Client: The target is the bifunctional protein PyrR from Chloroflexota: MNSVLSAPALSKTIARLSYEITEGCPDASNLILMGILTRGATLATRLSSHISNIKGIGPLVESLDVSMFRDDTITAPDTLFNPIQTNTENRHVILIDDVMYTGRTMLAAIEAIKRSGRPKLIQLAVLIDRGHRQMPLRPEYVGKNIPTSLTEHVRVKLSEVDGTDEVVIEKRKG

The starting design is a 65-residue minibinder: HHYSPKNQSRADYFIDWARRKYAEDPGNIPLIKYVAETVLDMTNDPDFIELLKLKLRENGFNLGL

Here is the predicted structure of the unmutated complex.
């Protein structure tokens, strides 16, 4: 297990992401941050708090449960999941996850967003992009590019869920 | 009209993926179409939309988009 981002470095990375989003999305009142459960939702909440401090108004935040689509055994795009509560019509949506692996969970989340309205724009944000995407979905906002081998797993730890802020690389068994 | 380097990079990224999927299995055309529709629906940038549709046709992907 190798630590690749300490708590201070992760804090700086999240702060930088919040400024980048603010620059790319001048109208925070039209912005929705949609965080993929579990850690994408935690990151969305942290980003919204940062943006609120910068702009005086924080974007809406909603959590998405796409757990049925994170399993390598689930084939996109044949599964429906729960509708989004927020009306996304003409909104600027940023979909947030902790690690960009294959992009399949992002695709499923985009489908859910589209069923809730016709967004003006959907962008993707990830804390870690490890490479090896299997879908042609390039995140607009990336915290760190940390290339890994196919046998390595990136684990994001957030204090709200894991008790500490840290990013580690672990070897996967087989 | 001209296309930005960012839009060209994004469109080329899609085409590289589409070519790989087709090479894996020509039966992937419905998947390629579905993902293309999704990517086109993620933005209101008319230059990117036009560019991606053009590159799909140029690369032999007749998807009806």
């Amino acid at each position: 297990m190798n630590s690749v981002l300490s708590a201070p470095a992760l804090s700086k990375t999240i702060a930088r992401l919040s400024y980048e989003i603010t620059e790319g999305c001048p109208d925070a009142s039209n912005l929705i941050l949609m965080g993929i459960l579990t850690r994408g939702a935690t990151l969305a909440t942290r980003l919204s708090s940062h943006i609120s401090n910068i702009k005086g108004i924080g974007p809406l935040v909603e959590s998405l449960d796409v757990s049925m689509f994170r399993d390598d055994t689930i084939t996109a795009p044949d599964t429906l999941f729960n509708p989004i509560q927020t009306n996304t019509e003409n909104r600027h949506v940023i979909l947030i996850d902790d690690v960009m692996y294959t992009g399949r969970t992002m695709l499923a989340a985009i489908e859910a967003i589209k069923r809730s309205g016709r967004p003006k724009l959907i962008q993707l944000a990830v804390l870690i992009d490890r490479g090896h995407r299997q879908m042609p979905l390039r995140p607009e906002y990336v915290g760190k590019n940390i290339p890994t081998s196919l046998t390595e797993h990136v684990r994001v730890k957030l204090s709200e869920v894991d008790g500490t802020d840290e990013v580690v690389i672990e070897k996967r068994k087989g | 009209h001209h296309y930005s380097p960012k839009n060209q990079s994004r469109a080329d990224y899609f085409i590289d993926w589409a070519r790989r999927k087709y090479a894996e299995d020509p039966g992937n055309i419905p998947l390629i179409k579905y993902v293309a529709e999704t990517v086109l629906d993620m933005t209101n940038d008319p230059d990117f939309i036009e560019l991606l549709k053009l590159k799909l046709r140029e690369n032999g992907f007749n998807l009806g988009l």

Where do they meet?

Consultant: The binder's first helix lies along a target loop that includes Gln134, Met135, Pro136 and Arg138. Its second helix meets a target helix bearing Leu107, Ile110, Glu111 and Lys114, and reaches Ile122 on a strand. All structures and outcomes here are computed, and none has been checked by experiment.

Client: Would p.Met42Leu bind the target better or worse than the starting design?

Consultant: Far worse, by prediction. Met42, on the binder's second helix, nestles against the target's Ile110, Ile122 and Leu137, and its backbone hydrogen-bonds to that of Ile122. With leucine, no reliable bound arrangement emerges. Leucine is also hydrophobic, but shorter and branched, so the pocket may need methionine's reach and flexibility.

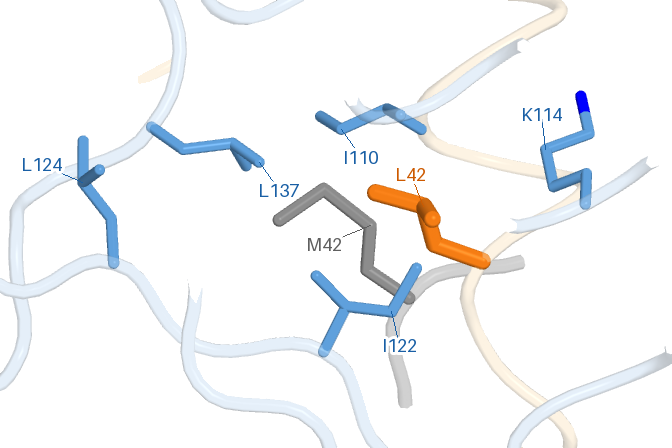
The edit p.Met42Leu, with the old side chain gray, the new one orange and target residues, including Ile110, Ile122 and Leu137, blue. Only one of the repeated predictions is pictured each time, with dashes for its possible hydrogen bonds; the text follows the consensus of the predictions, so the two can differ.

Client: What's the verdict on p.Thr38Phe?

Consultant: Unfavourable, with much weaker predicted binding. Thr38, a turn earlier on the same binder helix, rests against the target's Leu107 and Ile110. The phenylalanine design cannot be placed with confidence, perhaps because the ring is too bulky to fit between the helices.

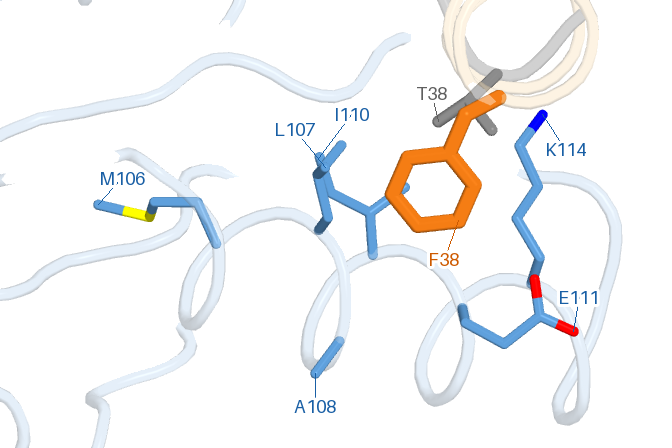
The edit p.Thr38Phe beside target Leu107, Ile110, Glu111 and Lys114.

Client: Would p.Asp41Glu be a gain or a loss for binding?

Consultant: A predicted loss. On the binder's second helix, either acid lies against the target's Lys114 and forms a salt bridge with it. Elsewhere, binder Tyr13 gains contact with target Arg133, while binder Trp17 loses its hydrogen bond to the backbone of target Gln134. The longer side chain may shift the binder as it maintains the charge pair.

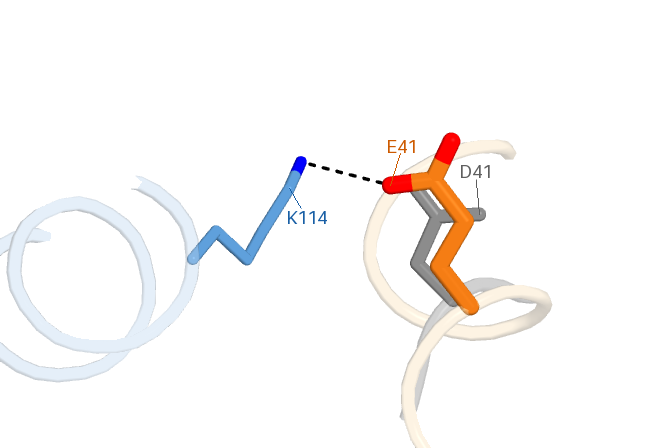
The edit p.Asp41Glu beside target Lys114.

Client: Explain what p.Asn44Gln does to binding.

Consultant: It greatly enhances predicted binding. Asn44, in the loop after the binder's second helix, only grazes the target's Lys120. Glutamine settles against Lys120, pairs backbone to backbone with it, and hydrogen-bonds to target Asn90 and the backbone of target Pro119. An extra methylene apparently brings the amide within reach of these partners. This becomes the best design so far, and Gln44 carries forward.

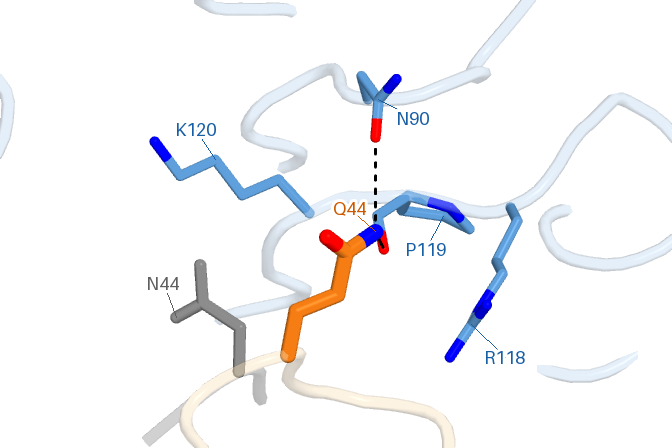
The edit p.Asn44Gln among target Asn90, Arg118, Pro119 and Lys120.

Client: True or false: adding p.Lys6Phe gives weaker binding than the best design so far.

Consultant: True, it is expected to bind less tightly. Lys6, on the binder's first helix, forms a salt bridge with target Glu140, whereas phenylalanine merely leans on it. Binder Tyr13 trades a hydrogen bond to target Arg133 for contact with target Leu137. The binder's Asp16 gains a salt bridge to Arg133, and its Arg20 a hydrogen bond to that residue's backbone. These gains seem not to repay the losses, so Lys6 stays.

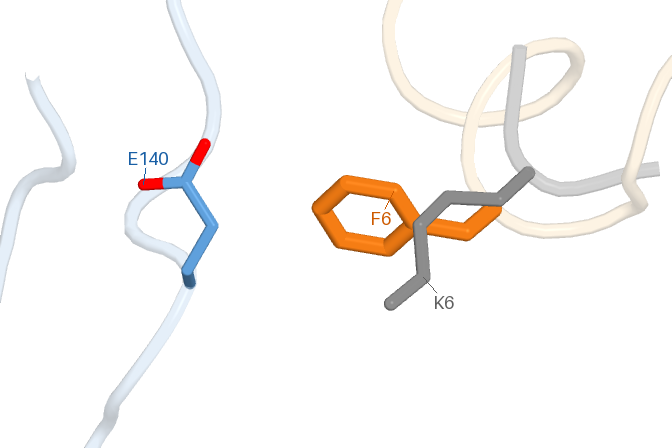
The edit p.Lys6Phe beside target Glu140.

Client: Would p.Tyr13Glu bind better or worse than the best design so far?

Consultant: Neither; the prediction is about the same. Tyr13, on the binder's first helix, hydrogen-bonds to the target's Arg133 and lies against its Pro136 and Arg138. Glutamate instead forms salt bridges with both arginines. Charge pairing plausibly makes up for the lost ring contacts, but with no net gain, tyrosine is kept.

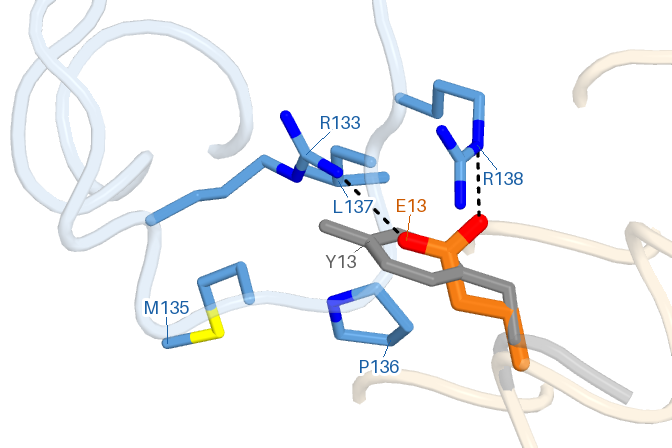
The edit p.Tyr13Glu near target Arg133, Pro136 and Arg138.

Client: What's the verdict on p.Lys21Arg?

Consultant: Neutral, with modelled binding essentially unchanged. At this position on the binder's first helix, lysine and arginine alike just brush target Gln134. Binder Tyr13 picks up contact with target Leu137, to no evident benefit. Exchanging positive side chains at the rim seems to matter little, and Lys21 remains.

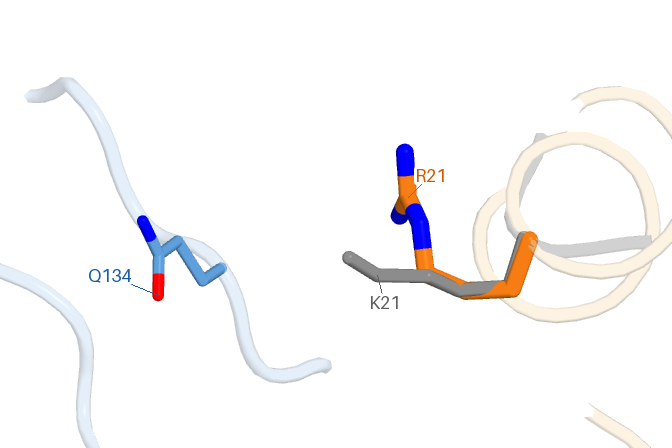
The edit p.Lys21Arg near target Gln134.

Client: Would p.Thr43Ala be a gain or a loss?

Consultant: A large predicted loss. Thr43, in the binder's loop, has only glancing contact with the target's Lys120 and Leu121, yet the alanine design finds no dependable placement. Those contacts don't explain the result. Threonine might help shape the loop between the binder's Met42 and Gln44.

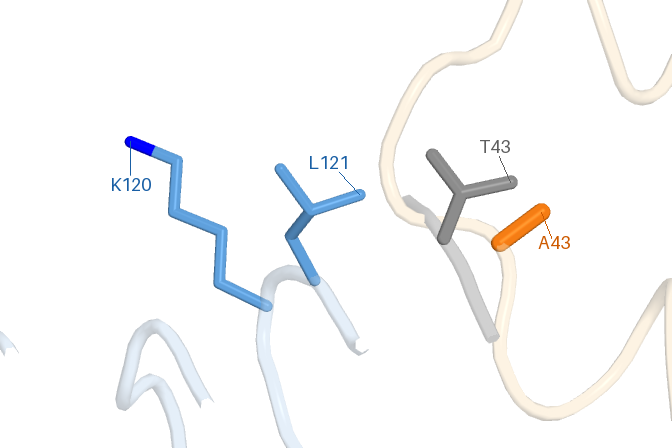
The edit p.Thr43Ala, laid onto the earlier design's pose, near target Lys120 and Leu121.

Client: Explain what p.Ser9Gly does to binding.

Consultant: It impairs binding in the prediction. Ser9, on the binder's first helix, hydrogen-bonds to target Arg138, which glycine hardly reaches. Losing the hydroxyl is the likely cause, and glycine's flexibility may also loosen the helix.

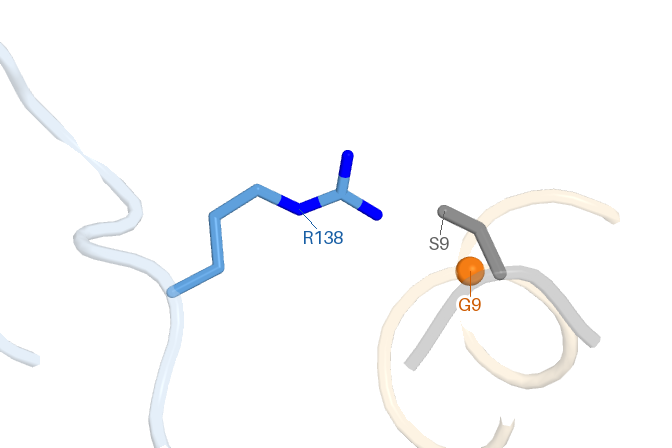
The edit p.Ser9Gly beside target Arg138.

Client: True or false: the p.Thr38Ile design binds less tightly than the best design so far.

Consultant: False; it is predicted to bind more tightly. Isoleucine keeps threonine's contacts with the target's Leu107 and Ile110 and extends to Glu111. Binder Tyr34 also settles against Glu111, and binder Tyr13 against target Leu137. Isoleucine branches like threonine but replaces the hydroxyl with an ethyl group, which probably suits this hydrophobic patch without crowding it. Ile38 joins Gln44 in the best design so far.

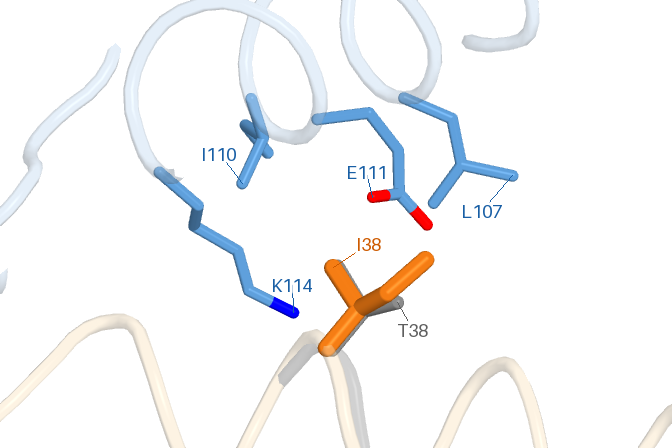
The edit p.Thr38Ile beside target Leu107, Ile110 and Glu111.

Client: Would p.Ile38Phe bind better or worse than that?

Consultant: Far worse, as modelled. Where isoleucine fits against the target's Leu107, Ile110 and Glu111, phenylalanine again leaves the binder without a trustworthy position. Taken together, threonine, isoleucine and phenylalanine suggest a space that rewards a little more hydrophobic bulk but cannot hold a large, rigid ring.

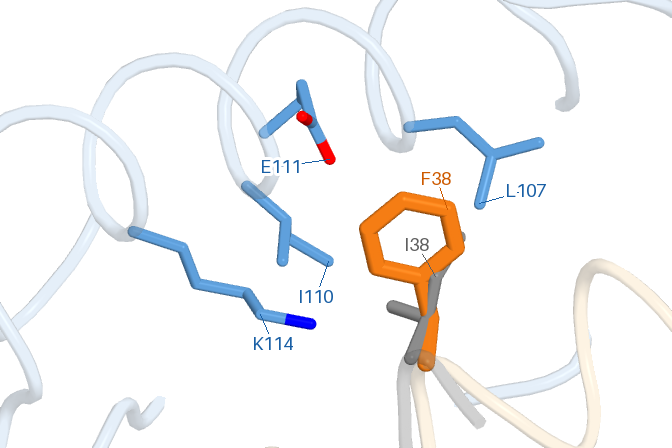
The edit p.Ile38Phe beside target Leu107, Ile110 and Glu111.

Client: What's the verdict on p.Phe14His?

Consultant: Unfavourable, with weaker computed binding. Phe14, on the binder's first helix, sits against target Pro136, and so does histidine, so the contacts alone don't explain the drop. A smaller, more polar ring may be a poorer partner for proline's hydrocarbon surface.

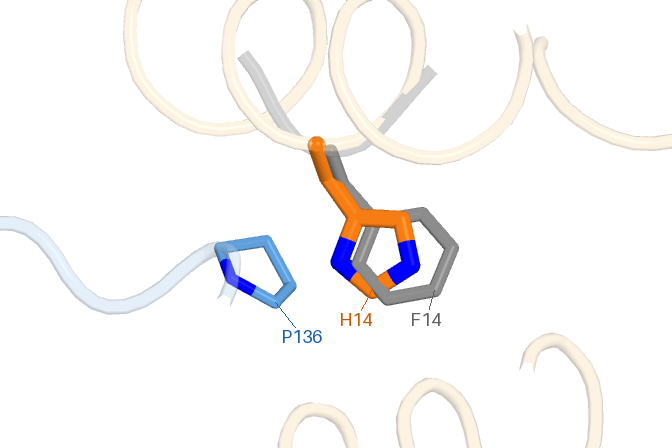
The edit p.Phe14His beside target Pro136.

Client: Would p.Tyr34Thr be a gain or a loss?

Consultant: A loss, according to the prediction. Tyr34, on the binder's second helix, lies against target Glu111 and hydrogen-bonds to it. Threonine makes no lasting contact with the target. It also has a hydroxyl, but presumably on too short a side chain to span the gap.

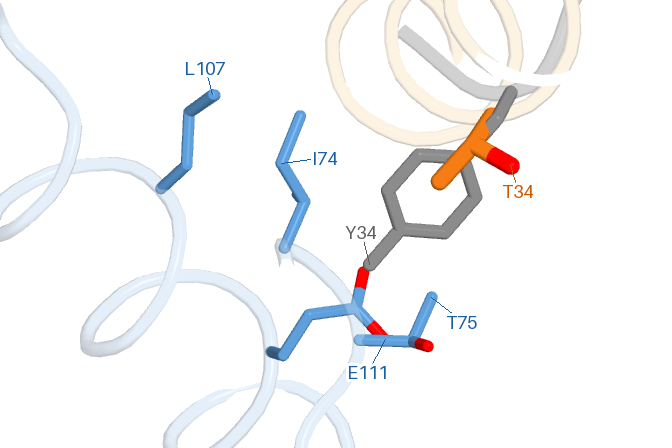
The edit p.Tyr34Thr near target Leu107 and Glu111.

Client: Explain what p.Val39Ala does to binding.

Consultant: It weakens predicted binding. Val39, on the binder's second helix, lightly touches the target's Pro136 and Leu137, and alanine holds no consistent contact. Valine may fill out the edge of the hydrophobic interface or support the binder's own packing.

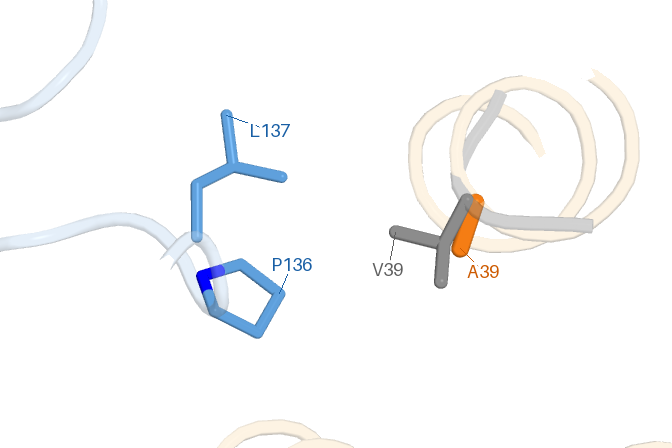
The edit p.Val39Ala near target Pro136 and Leu137.

Client: True or false: the p.Gln44Glu design binds less tightly than the best design so far.

Consultant: True, and the predicted drop is large. Binder Gln44 here hydrogen-bonds to the target's Asn90 and the backbones of Arg118 and Pro119, rests on Pro119 and Lys120, and pairs backbone to backbone with Lys120. Glutamate retains only the packing against Lys120, while binder Val35 gains contact with target Leu107. The likely reason is that glutamine's amide can donate hydrogen bonds to backbone carbonyls, which a carboxylate of similar size cannot.

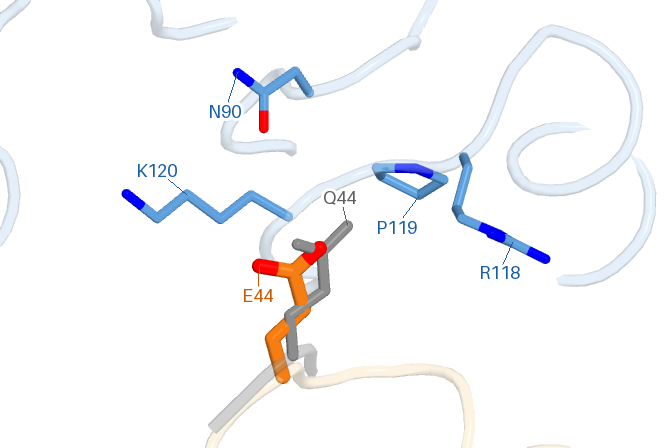
The edit p.Gln44Glu among target Asn90, Arg118, Pro119 and Lys120.

Client: Would p.Met42Phe bind better or worse than the best design so far?

Consultant: Far worse, by prediction. Binder Met42 now touches the target's Leu124 as well as Ile110, Ile122 and Leu137, and keeps its backbone bond to Ile122. Phenylalanine yields no convincing complex. Since leucine fares similarly, hydrophobicity alone seems insufficient, and the pocket probably prefers a slender, flexible chain.

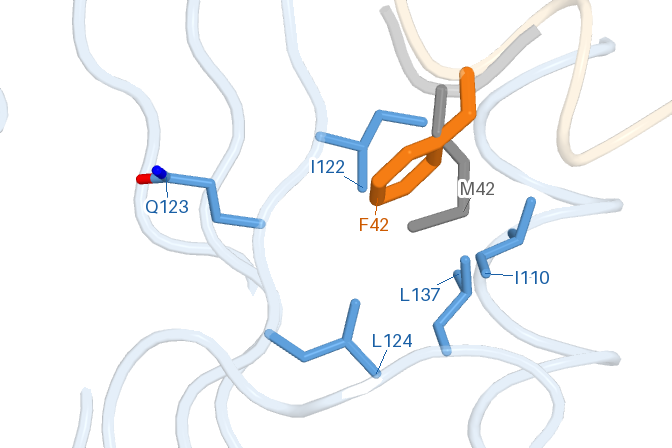
The edit p.Met42Phe among target Ile110, Ile122, Leu124 and Leu137.

Client: What's the verdict on p.Lys21Met?

Consultant: Neutral; expected binding is about the same. Binder Lys21 only skims target Gln134, and methionine has no persistent target contact. With arginine also neutral, this position appears to contribute little, charged or not. The edit isn't kept.

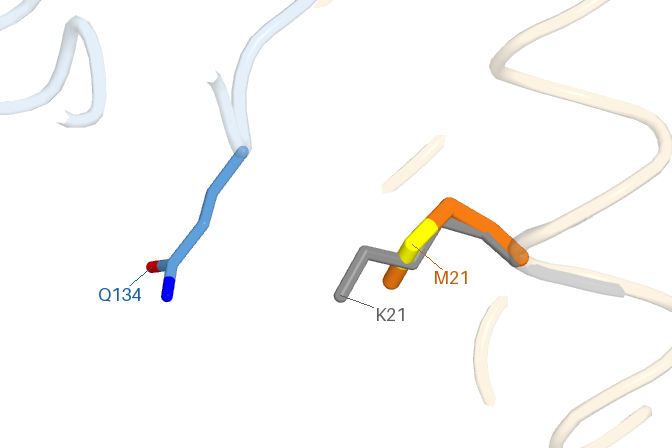
The edit p.Lys21Met near target Gln134.

Client: Which design is best overall?

Consultant: The one carrying p.Asn44Gln and p.Thr38Ile. It is predicted to bind far better than the start, with a confidently modelled interface. Its sequence is: HHYSPKNQSRADYFIDWARRKYAEDPGNIPLIKYVAEIVLDMTQDPDFIELLKLKLRENGFNLGL

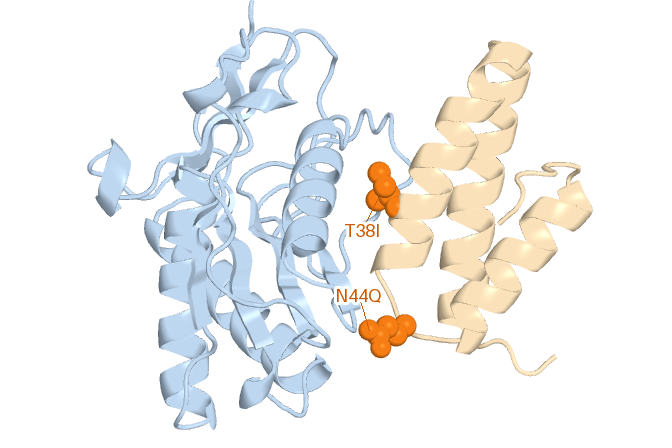
The whole final complex, with the target pale blue, the binder pale orange and the side chains from p.Thr38Ile and p.Asn44Gln as orange spheres.

Client: So what does this target want from a binder?

Consultant: The predictions favour a closely fitted hydrophobic centre. That means methionine at binder position 42, among the target's Ile110, Ile122, Leu124 and Leu137, and isoleucine at 38, against the target helix. Next to these, binder position 44 does best with glutamine, apparently for both its reach and its ability to donate hydrogen bonds.

Around target Pro136, the binder presents Tyr13, Phe14, Trp17 and Val35, though no edit tests the last two. Phenylalanine is preferred to histidine at 14, while 13 accepts either tyrosine or a glutamate that pairs with the target's arginines. The favoured polar links join binder Ser9 to target Arg138, binder Tyr34 to target Glu111, and binder Asp41 to target Lys114. Lysine is preferred to phenylalanine at binder position 6, although its salt bridge is not among the final contacts. Position 21 tolerates arginine or methionine.

On the binder, the predictions argue most strongly against phenylalanine at 38 or 42, leucine at 42, glutamate at 44 and alanine at 43. They also disfavour lengthening Asp41 or trimming Ser9, Tyr34 or Val39. As Thr43 and Val39 suggest, a side chain with little target contact can still be worth keeping.